The target is a DUF4404 domain-containing protein from Burkholderiales, possibly one domain of the full protein, and the binder is a 121-residue nanobody. Every complex described here is a model, and every binding outcome is a prediction drawn from those models rather than a measurement.

Target sequence: MDATELKTLLQRLKNELESGQPVAPELKALLQDLDRDIQQALEAQPSPAGNEKAPSEDEASLNARAQAIEARFSTDHPYLASTLRDVLDTLGKMGI

Starting design: QVQLQESGGGLVQAGGSLRLSCAASGRTSSIEAMGWYRQAPGKERELVATITRRDNIYYADSVRGRFTIARDNAKNTVYLQMNSLNPEDTAVYYCNALTFSRKNYELEDYWGQGTQVTVSS

Numbering runs sequentially along each chain and follows no antibody scheme. The starting design lies across two helical stretches of the target. On the first, the binder's CDR2 gathers around target D33, with R53 and R54 forming salt bridges to target D37, while framework residues Y37 and L47 meet target E26 and P25. On the second, CDR3 residues F100, Y105 and L107 cover the target surface around A64, A68 and I69, and binder D109 pairs with target R72. From CDR1, R27 and S29 reach target D58, and E32 pairs with target R65.

All replacements are in the binder. Each trial is built on and compared with the template, the best design so far.

## Trial 1: CDR1, CDR2 and CDR3

With S29N, R54V, N56K and Y105L in place, predicted binding is far weaker than for the template, here the starting design. The variant cannot be placed reliably, so its contacts are unknown. Valine cannot reproduce R54's salt bridge to target D37, and lysine at 56 is longer than the asparagine that hydrogen-bonded to target D33. Either could contribute, as could the other replacements.

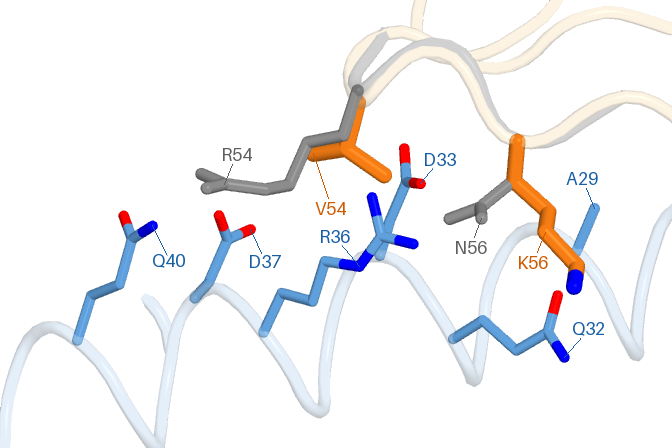
R54V and N56K laid onto the earlier pose near target D33, R36 and D37, with old side chains gray, new ones orange and target residues blue. Each close-up shows one of several predicted models, with close polar atoms joined by dashes; the text counts only contacts that most of the models share.

## Trial 2: Neighbors in CDR2

In the T52S, R53K variant, predicted recognition of the target is better. Serine keeps the hydrogen bond to target D33 with less bulk. K53 retains the backbone hydrogen bond to that aspartate and gives up the salt bridge to target D37, but also escapes the like charge of target R65. That relief may help, as may new contacts from binder T50 to target P25 and E26. Both replacements enter the template.

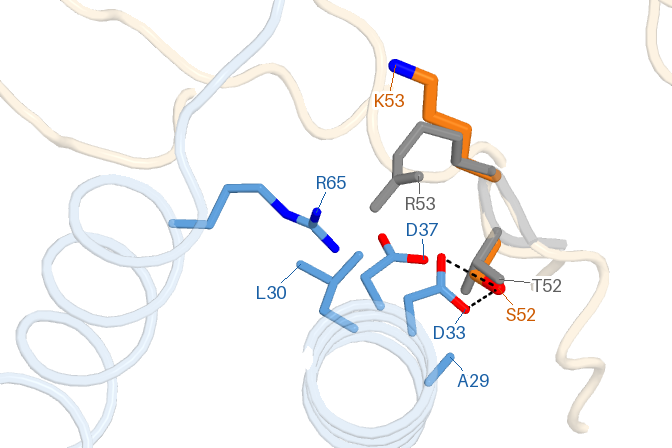
T52S and R53K with target A29, D33, D37 and R65.

## Trial 3: CDR1 and CDR2

Together, R27N, E32D, S52Y and Y58Q have an unfavorable predicted effect on binding. N27 loses the salt bridge to target D58, while D32 keeps the one to target R65. Y52 trades its hydrogen bond to target D33 for contact with target E26, A29 and L30, and Q58 holds only P25 of the target patch that tyrosine covered. Binder Y37 and L47 also lose their partners, suggesting that the bulk at 52 disturbs the fit.

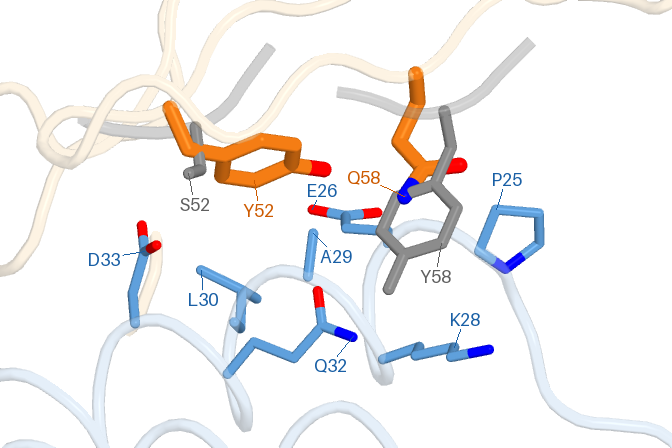
S52Y and Y58Q beside target P25, E26, A29, Q32 and D33.

## Trial 4: CDR2 and CDR3

With R54N, Y105V and E106L in place, binding is expected to be weaker than for the template. N54 still reaches target D37, but with a neutral hydrogen bond instead of a salt bridge, a plausible cost. V105 touches target A64 and Q67, and position 106 only grazes target A68 as either residue. Binder L98 and L107 also lose some packing.

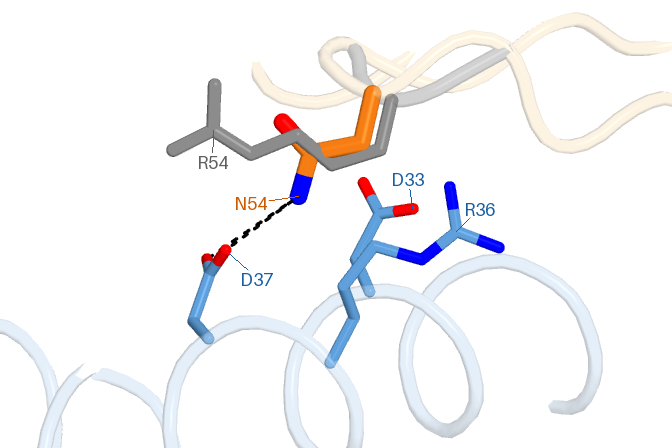
R54N with target D33, R36 and D37.

## Trial 5: CDR1 and CDR3

The E32L, L98I, Y105P variant is predicted to recognize the target better. L32 exchanges a salt bridge to target R65 for nonpolar contact with that residue and target L30. I98 also reaches target L30 while staying against E26, and P105 sits almost clear of the surface. Covering the target's leucine with aliphatic side chains is a likely source of the gain, although binder R54 also recovers a starting hydrogen bond to target Q40. All three replacements are carried forward.

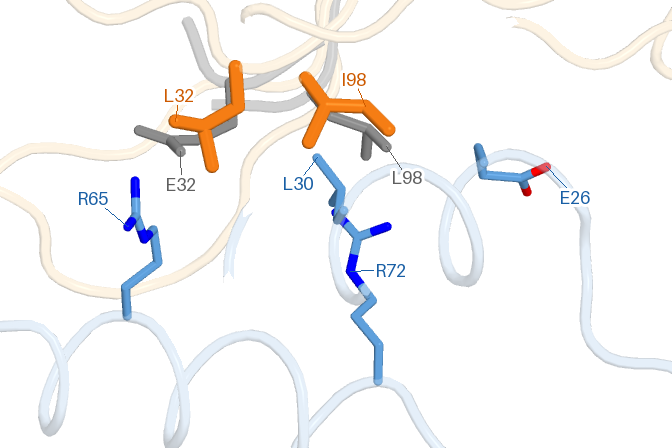
E32L and L98I with target E26, L30, R65 and R72.

## Trial 6: Positions 27, 32, 54 and 107

For R27N, L32I, R54Y and L107S, the predicted effect on binding is strongly unfavorable, and no dependable complex emerges. The salt bridges from binder R27 to target E57 and from binder R54 to target D37 can no longer form. Serine is also too small and polar to replace L107 against target A68, I69 and R72. The subtler change at 32 cannot be judged amid these losses.

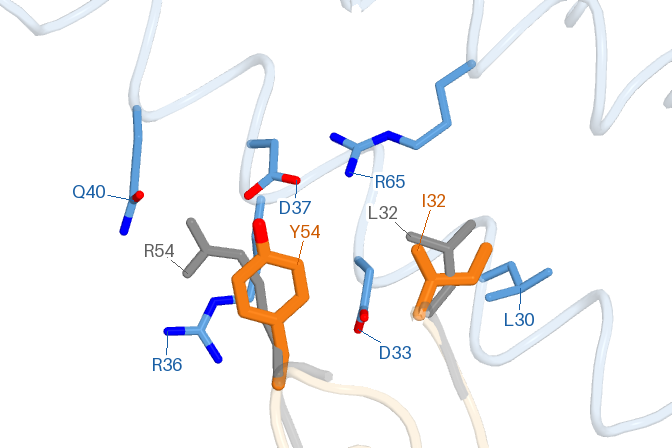
R54Y and L32I laid onto the earlier pose near target L30, D33, D37 and R65.

## Trial 7: Positions 29, 54 and 109

With S29Y, R54W and D109E in place, modeled binding is far weaker than for the template, and the binder's position is uncertain. Tryptophan brings bulk but no charge to target D37, and tyrosine may crowd the spot where S29 hydrogen-bonded to target D58. Glutamate at 109 preserves the charge facing target R72, but whether its extra length is tolerated remains unknown.

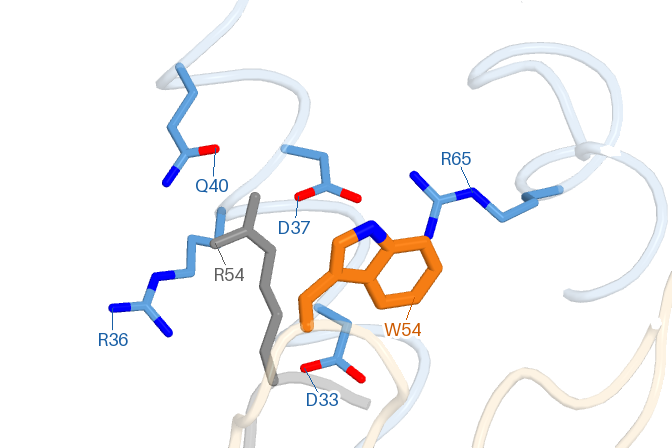
R54W with target D33, R36, D37 and Q40.

## Trial 8: CDR2 and position 100

In the T50L, S52T, R54I, F100Y variant, computed recognition is poorer. I54 lies against target D33 and R36 but makes none of arginine's polar bonds, and binder K53 loses its backbone bond to target D33. T52 keeps its hydrogen bond, L50 meets target E26, and Y100 loses contact with target R65. The thinner polar network in CDR2 is the likeliest explanation.

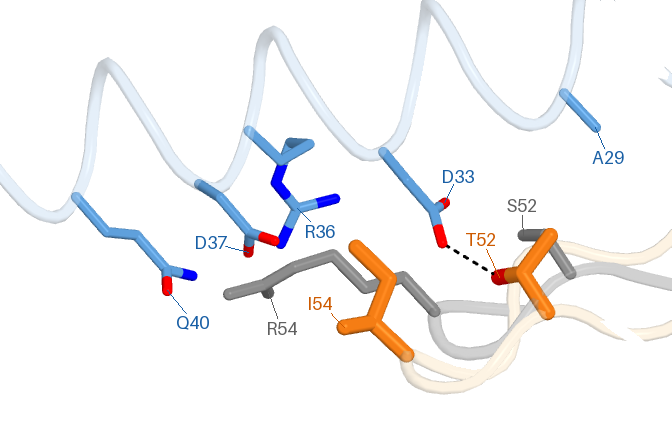
R54I and S52T with target A29, D33, D37 and Q40.

## Trial 9: Positions 30, 32, 50 and 58

The combination S30H, L32E, T50K and Y58Q is predicted to be unfavorable for binding. E32 restores the salt bridge to target R65 but abandons target L30, which fits a preference for leucine here. K50 touches target E26 without forming a salt bridge, and Q58 preserves tyrosine's contacts this time. H30 finds no lasting partner, and neighboring S29 lets go of target D58, so the cost may be shared.

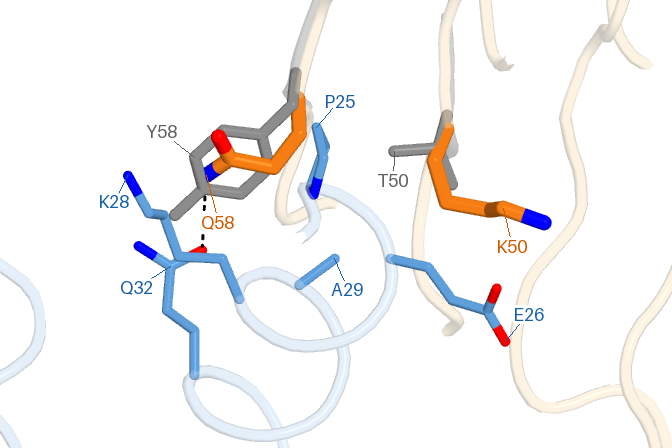
Y58Q and T50K with target P25, E26, K28, A29 and Q32.

## Trial 10: Position 56 and CDR3

With N56I, F100L, S101N and R102E in place, predicted binding is stronger than for the template. I56 gives up a hydrogen bond to target D33 and extends its packing from target A29 and Q32 to R36. The smaller L100 retains target A64 and R65. N101 and E102 withdraw from the target segment spanning P55 to A60, while binder P105 settles against target A64 and Q67, and binder L107 reaches target L30. Closer seating on the helices may outweigh the lost contacts. The template takes all four replacements.

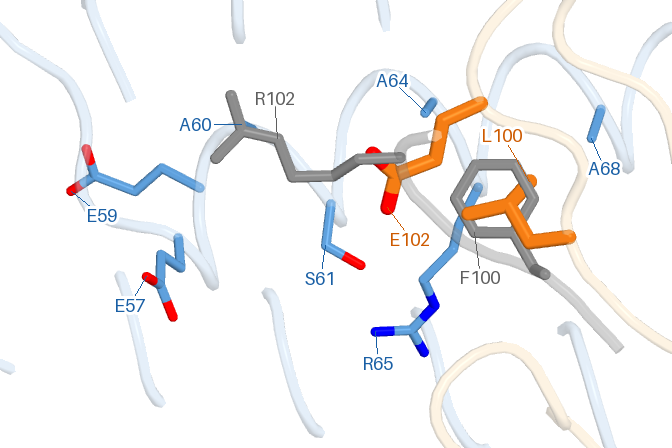
F100L and R102E with target E57, A60, A64, R65 and A68.

## Trial 11: Positions 32, 52 and 108

In the L32Y, S52A, E108G variant, predicted recognition is much poorer, with no trustworthy placement. Alanine lacks the hydroxyl that bonded to target D33, and tyrosine may be too large for leucine's place against target L30. Binder E108 only brushed target R72, but glycine there could loosen CDR3.

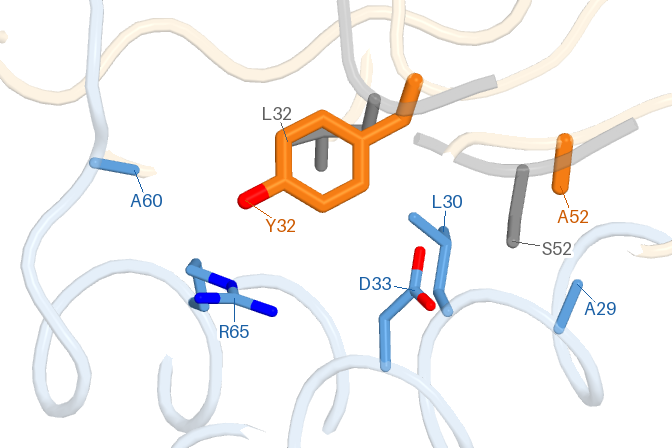
L32Y and S52A with target A29, L30, D33 and R65.

## Trial 12: Positions 50, 54, 98 and 100

T50H, R54N, I98N and L100D together are computed to be strongly unfavorable for binding. The model settles on no clear arrangement. Polar side chains replace the aliphatic ones that covered target L30 and A64, and would probably be costly to bury. The salt bridge to target D37 goes as well, and histidine adds bulk beside target E26.

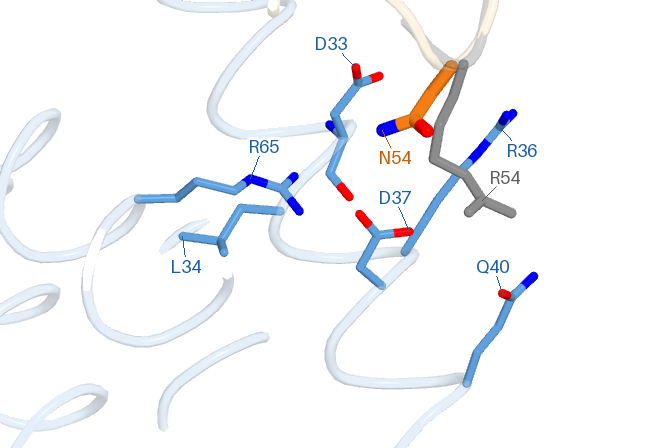
R54N laid onto the earlier pose near target D33, R36, D37 and Q40.

## Trial 13: Positions 54 and 56

With R54N and I56S in place, expected binding is weaker than for the template. N54 hydrogen-bonds to target D37 but loses the salt bridge and the reach to target Q40. S56 forms hydrogen bonds to target D33 and R36 while giving up packing against Q32 and R36. These neutral bonds apparently do not repay the lost charge pairing and nonpolar contact.

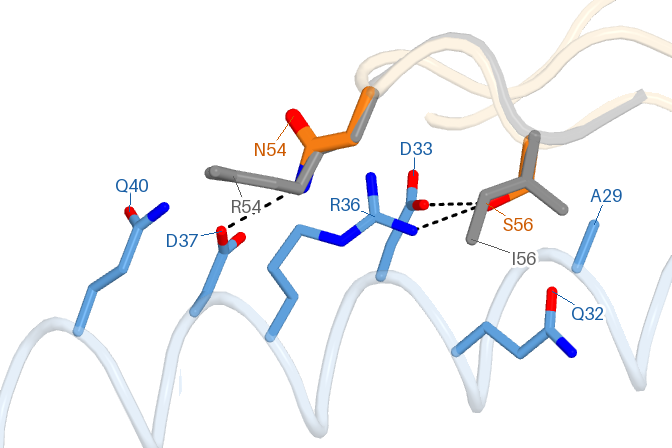
R54N and I56S with target Q32, D33, R36, D37 and Q40.

## Trial 14: Positions 104 and 106

In the N104Y, E106I variant, predicted recognition is essentially unchanged. Position 104 stays off the target, and 106 only skims target A68, so the added hydrophobic surface has little to meet. Binder P105 gains a backbone hydrogen bond to target A68, while binder L107 loses target L30. The template stays as it is.

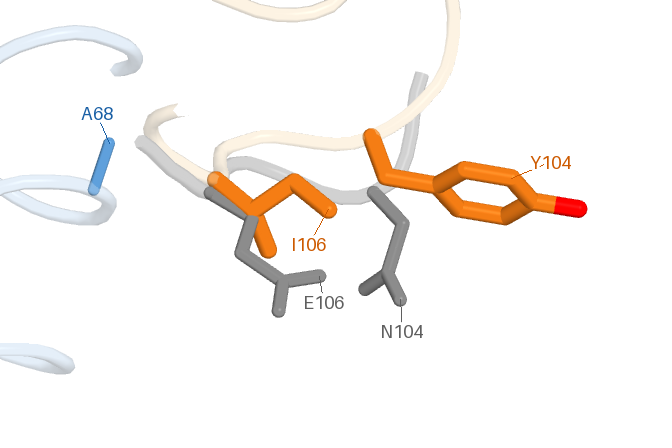
E106I and N104Y with target A68.

## Trial 15: Positions 56 and 105

The predicted effect of I56N and P105Y, both returns to starting residues, is about neutral. N56 regains its hydrogen bond to target D33 and loses contact with target R36. Y105 covers target A64 and Q67 as proline did. Unless their effects cancel, I56 and P105 probably contributed little to the earlier gains. The template keeps both.

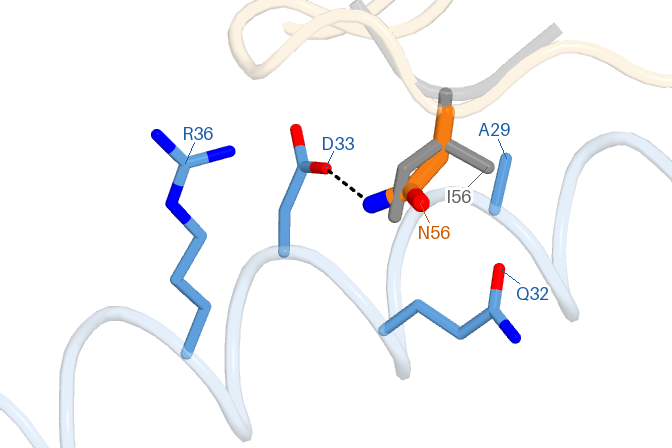
I56N with target A29, Q32, D33 and R36.

## Trial 16: Positions 50, 52, 107 and 109

With T50V, S52A, L107G and D109T in place, predicted binding is far weaker than for the template, and no convincing complex forms. Glycine removes the side chain that spanned target L30, A68, I69 and R72, and T109 has no charge to offer that arginine. The hydroxyl facing target D33 disappears too. Any of these seems costlier than the similarly sized valine at 50.

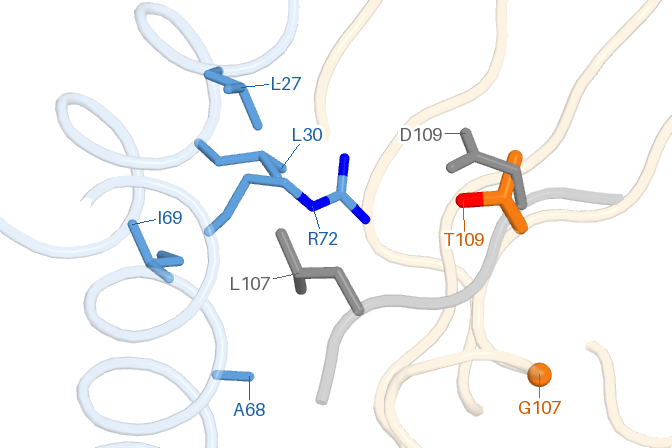
L107G and D109T laid onto the earlier pose near target L30, A68, I69 and R72.

## Trial 17: Positions 105 and 106

In the P105M, E106K variant, modeled recognition is poorer. The binder shifts, placing M105 against target E26 and L27 instead of A64 and Q67, with K106 free of the surface. Hydrogen bonds from binder Y37 to target E26 and from the L107 backbone to target R72 break. Reversing a charge near that arginine may contribute, but the contacts do not establish why the binder moves.

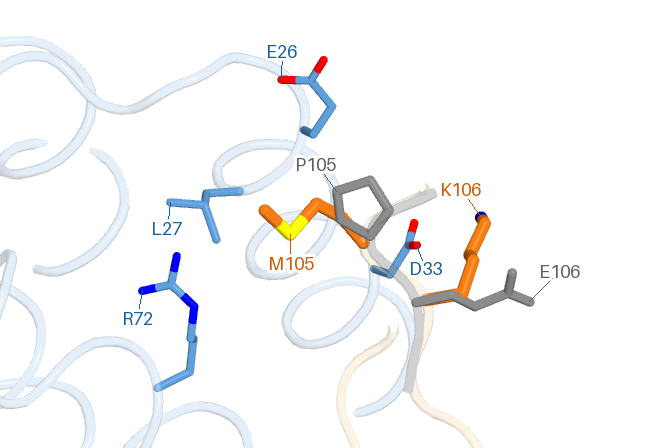
P105M and E106K near target E26, L27 and R72, with the old binder laid onto the new pose.

## Trial 18: Positions 56, 106 and 109

For I56Y, E106W and D109I, the predicted effect on binding is strongly unfavorable, and the placement is unresolved. Isoleucine cannot form a salt bridge with target R72, and tyrosine may crowd target A29, Q32 and R36. Tryptophan adds bulk at a position that had little contact. Their separate effects are unknown.

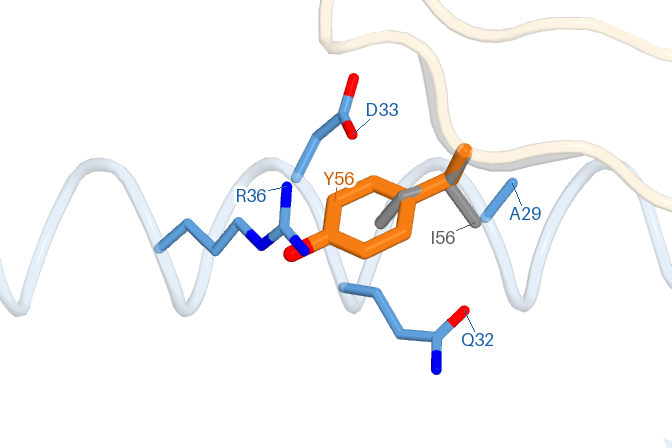
I56Y laid onto the earlier pose near target A29, Q32, D33 and R36.

## What the target wants

The best design comes from trial 10 and carries E32L, T52S, R53K, N56I, L98I, F100L, S101N, R102E and Y105P. It is predicted to bind far better than the starting design, with a moderately confident interface.

Final design: QVQLQESGGGLVQAGGSLRLSCAASGRTSSILAMGWYRQAPGKERELVATISKRDIIYYADSVRGRFTIARDNAKNTVYLQMNSLNPEDTAVYYCNAITLNEKNPELEDYWGQGTQVTVSS

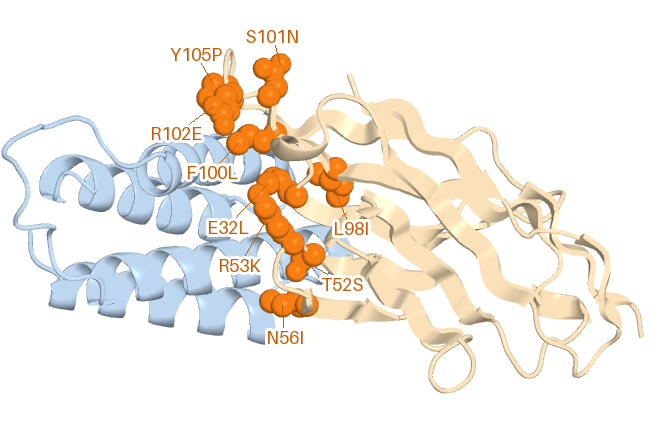
The final complex, with the target pale blue, the binder pale orange and side chains that differ from the start as orange spheres.

The predictions favor an aliphatic center flanked by charge pairs. Binder L32, I98 and L107 surround target L30, with L107 extending to target A68, I69 and R72, and L100 covers target A64 and R65. On one side, binder R54 pairs with target D37 and reaches Q40, while the S52 hydroxyl and K53 backbone hold target D33. On the other, binder D109 pairs with target R72. Binder Y37, L47, T50 and Y58 complete the interface around target P25 to A29.

Every variant that replaces binder R54, L107 or D109 has weaker predicted binding, although none changes these residues alone. There appears to be more freedom at 56 (isoleucine or asparagine), 105 (proline or tyrosine) and the largely exposed 104. The predictions argue against removing either charge pair, putting polar or tiny residues in the aliphatic center, and giving position 52 a bulky side chain or one without a hydroxyl.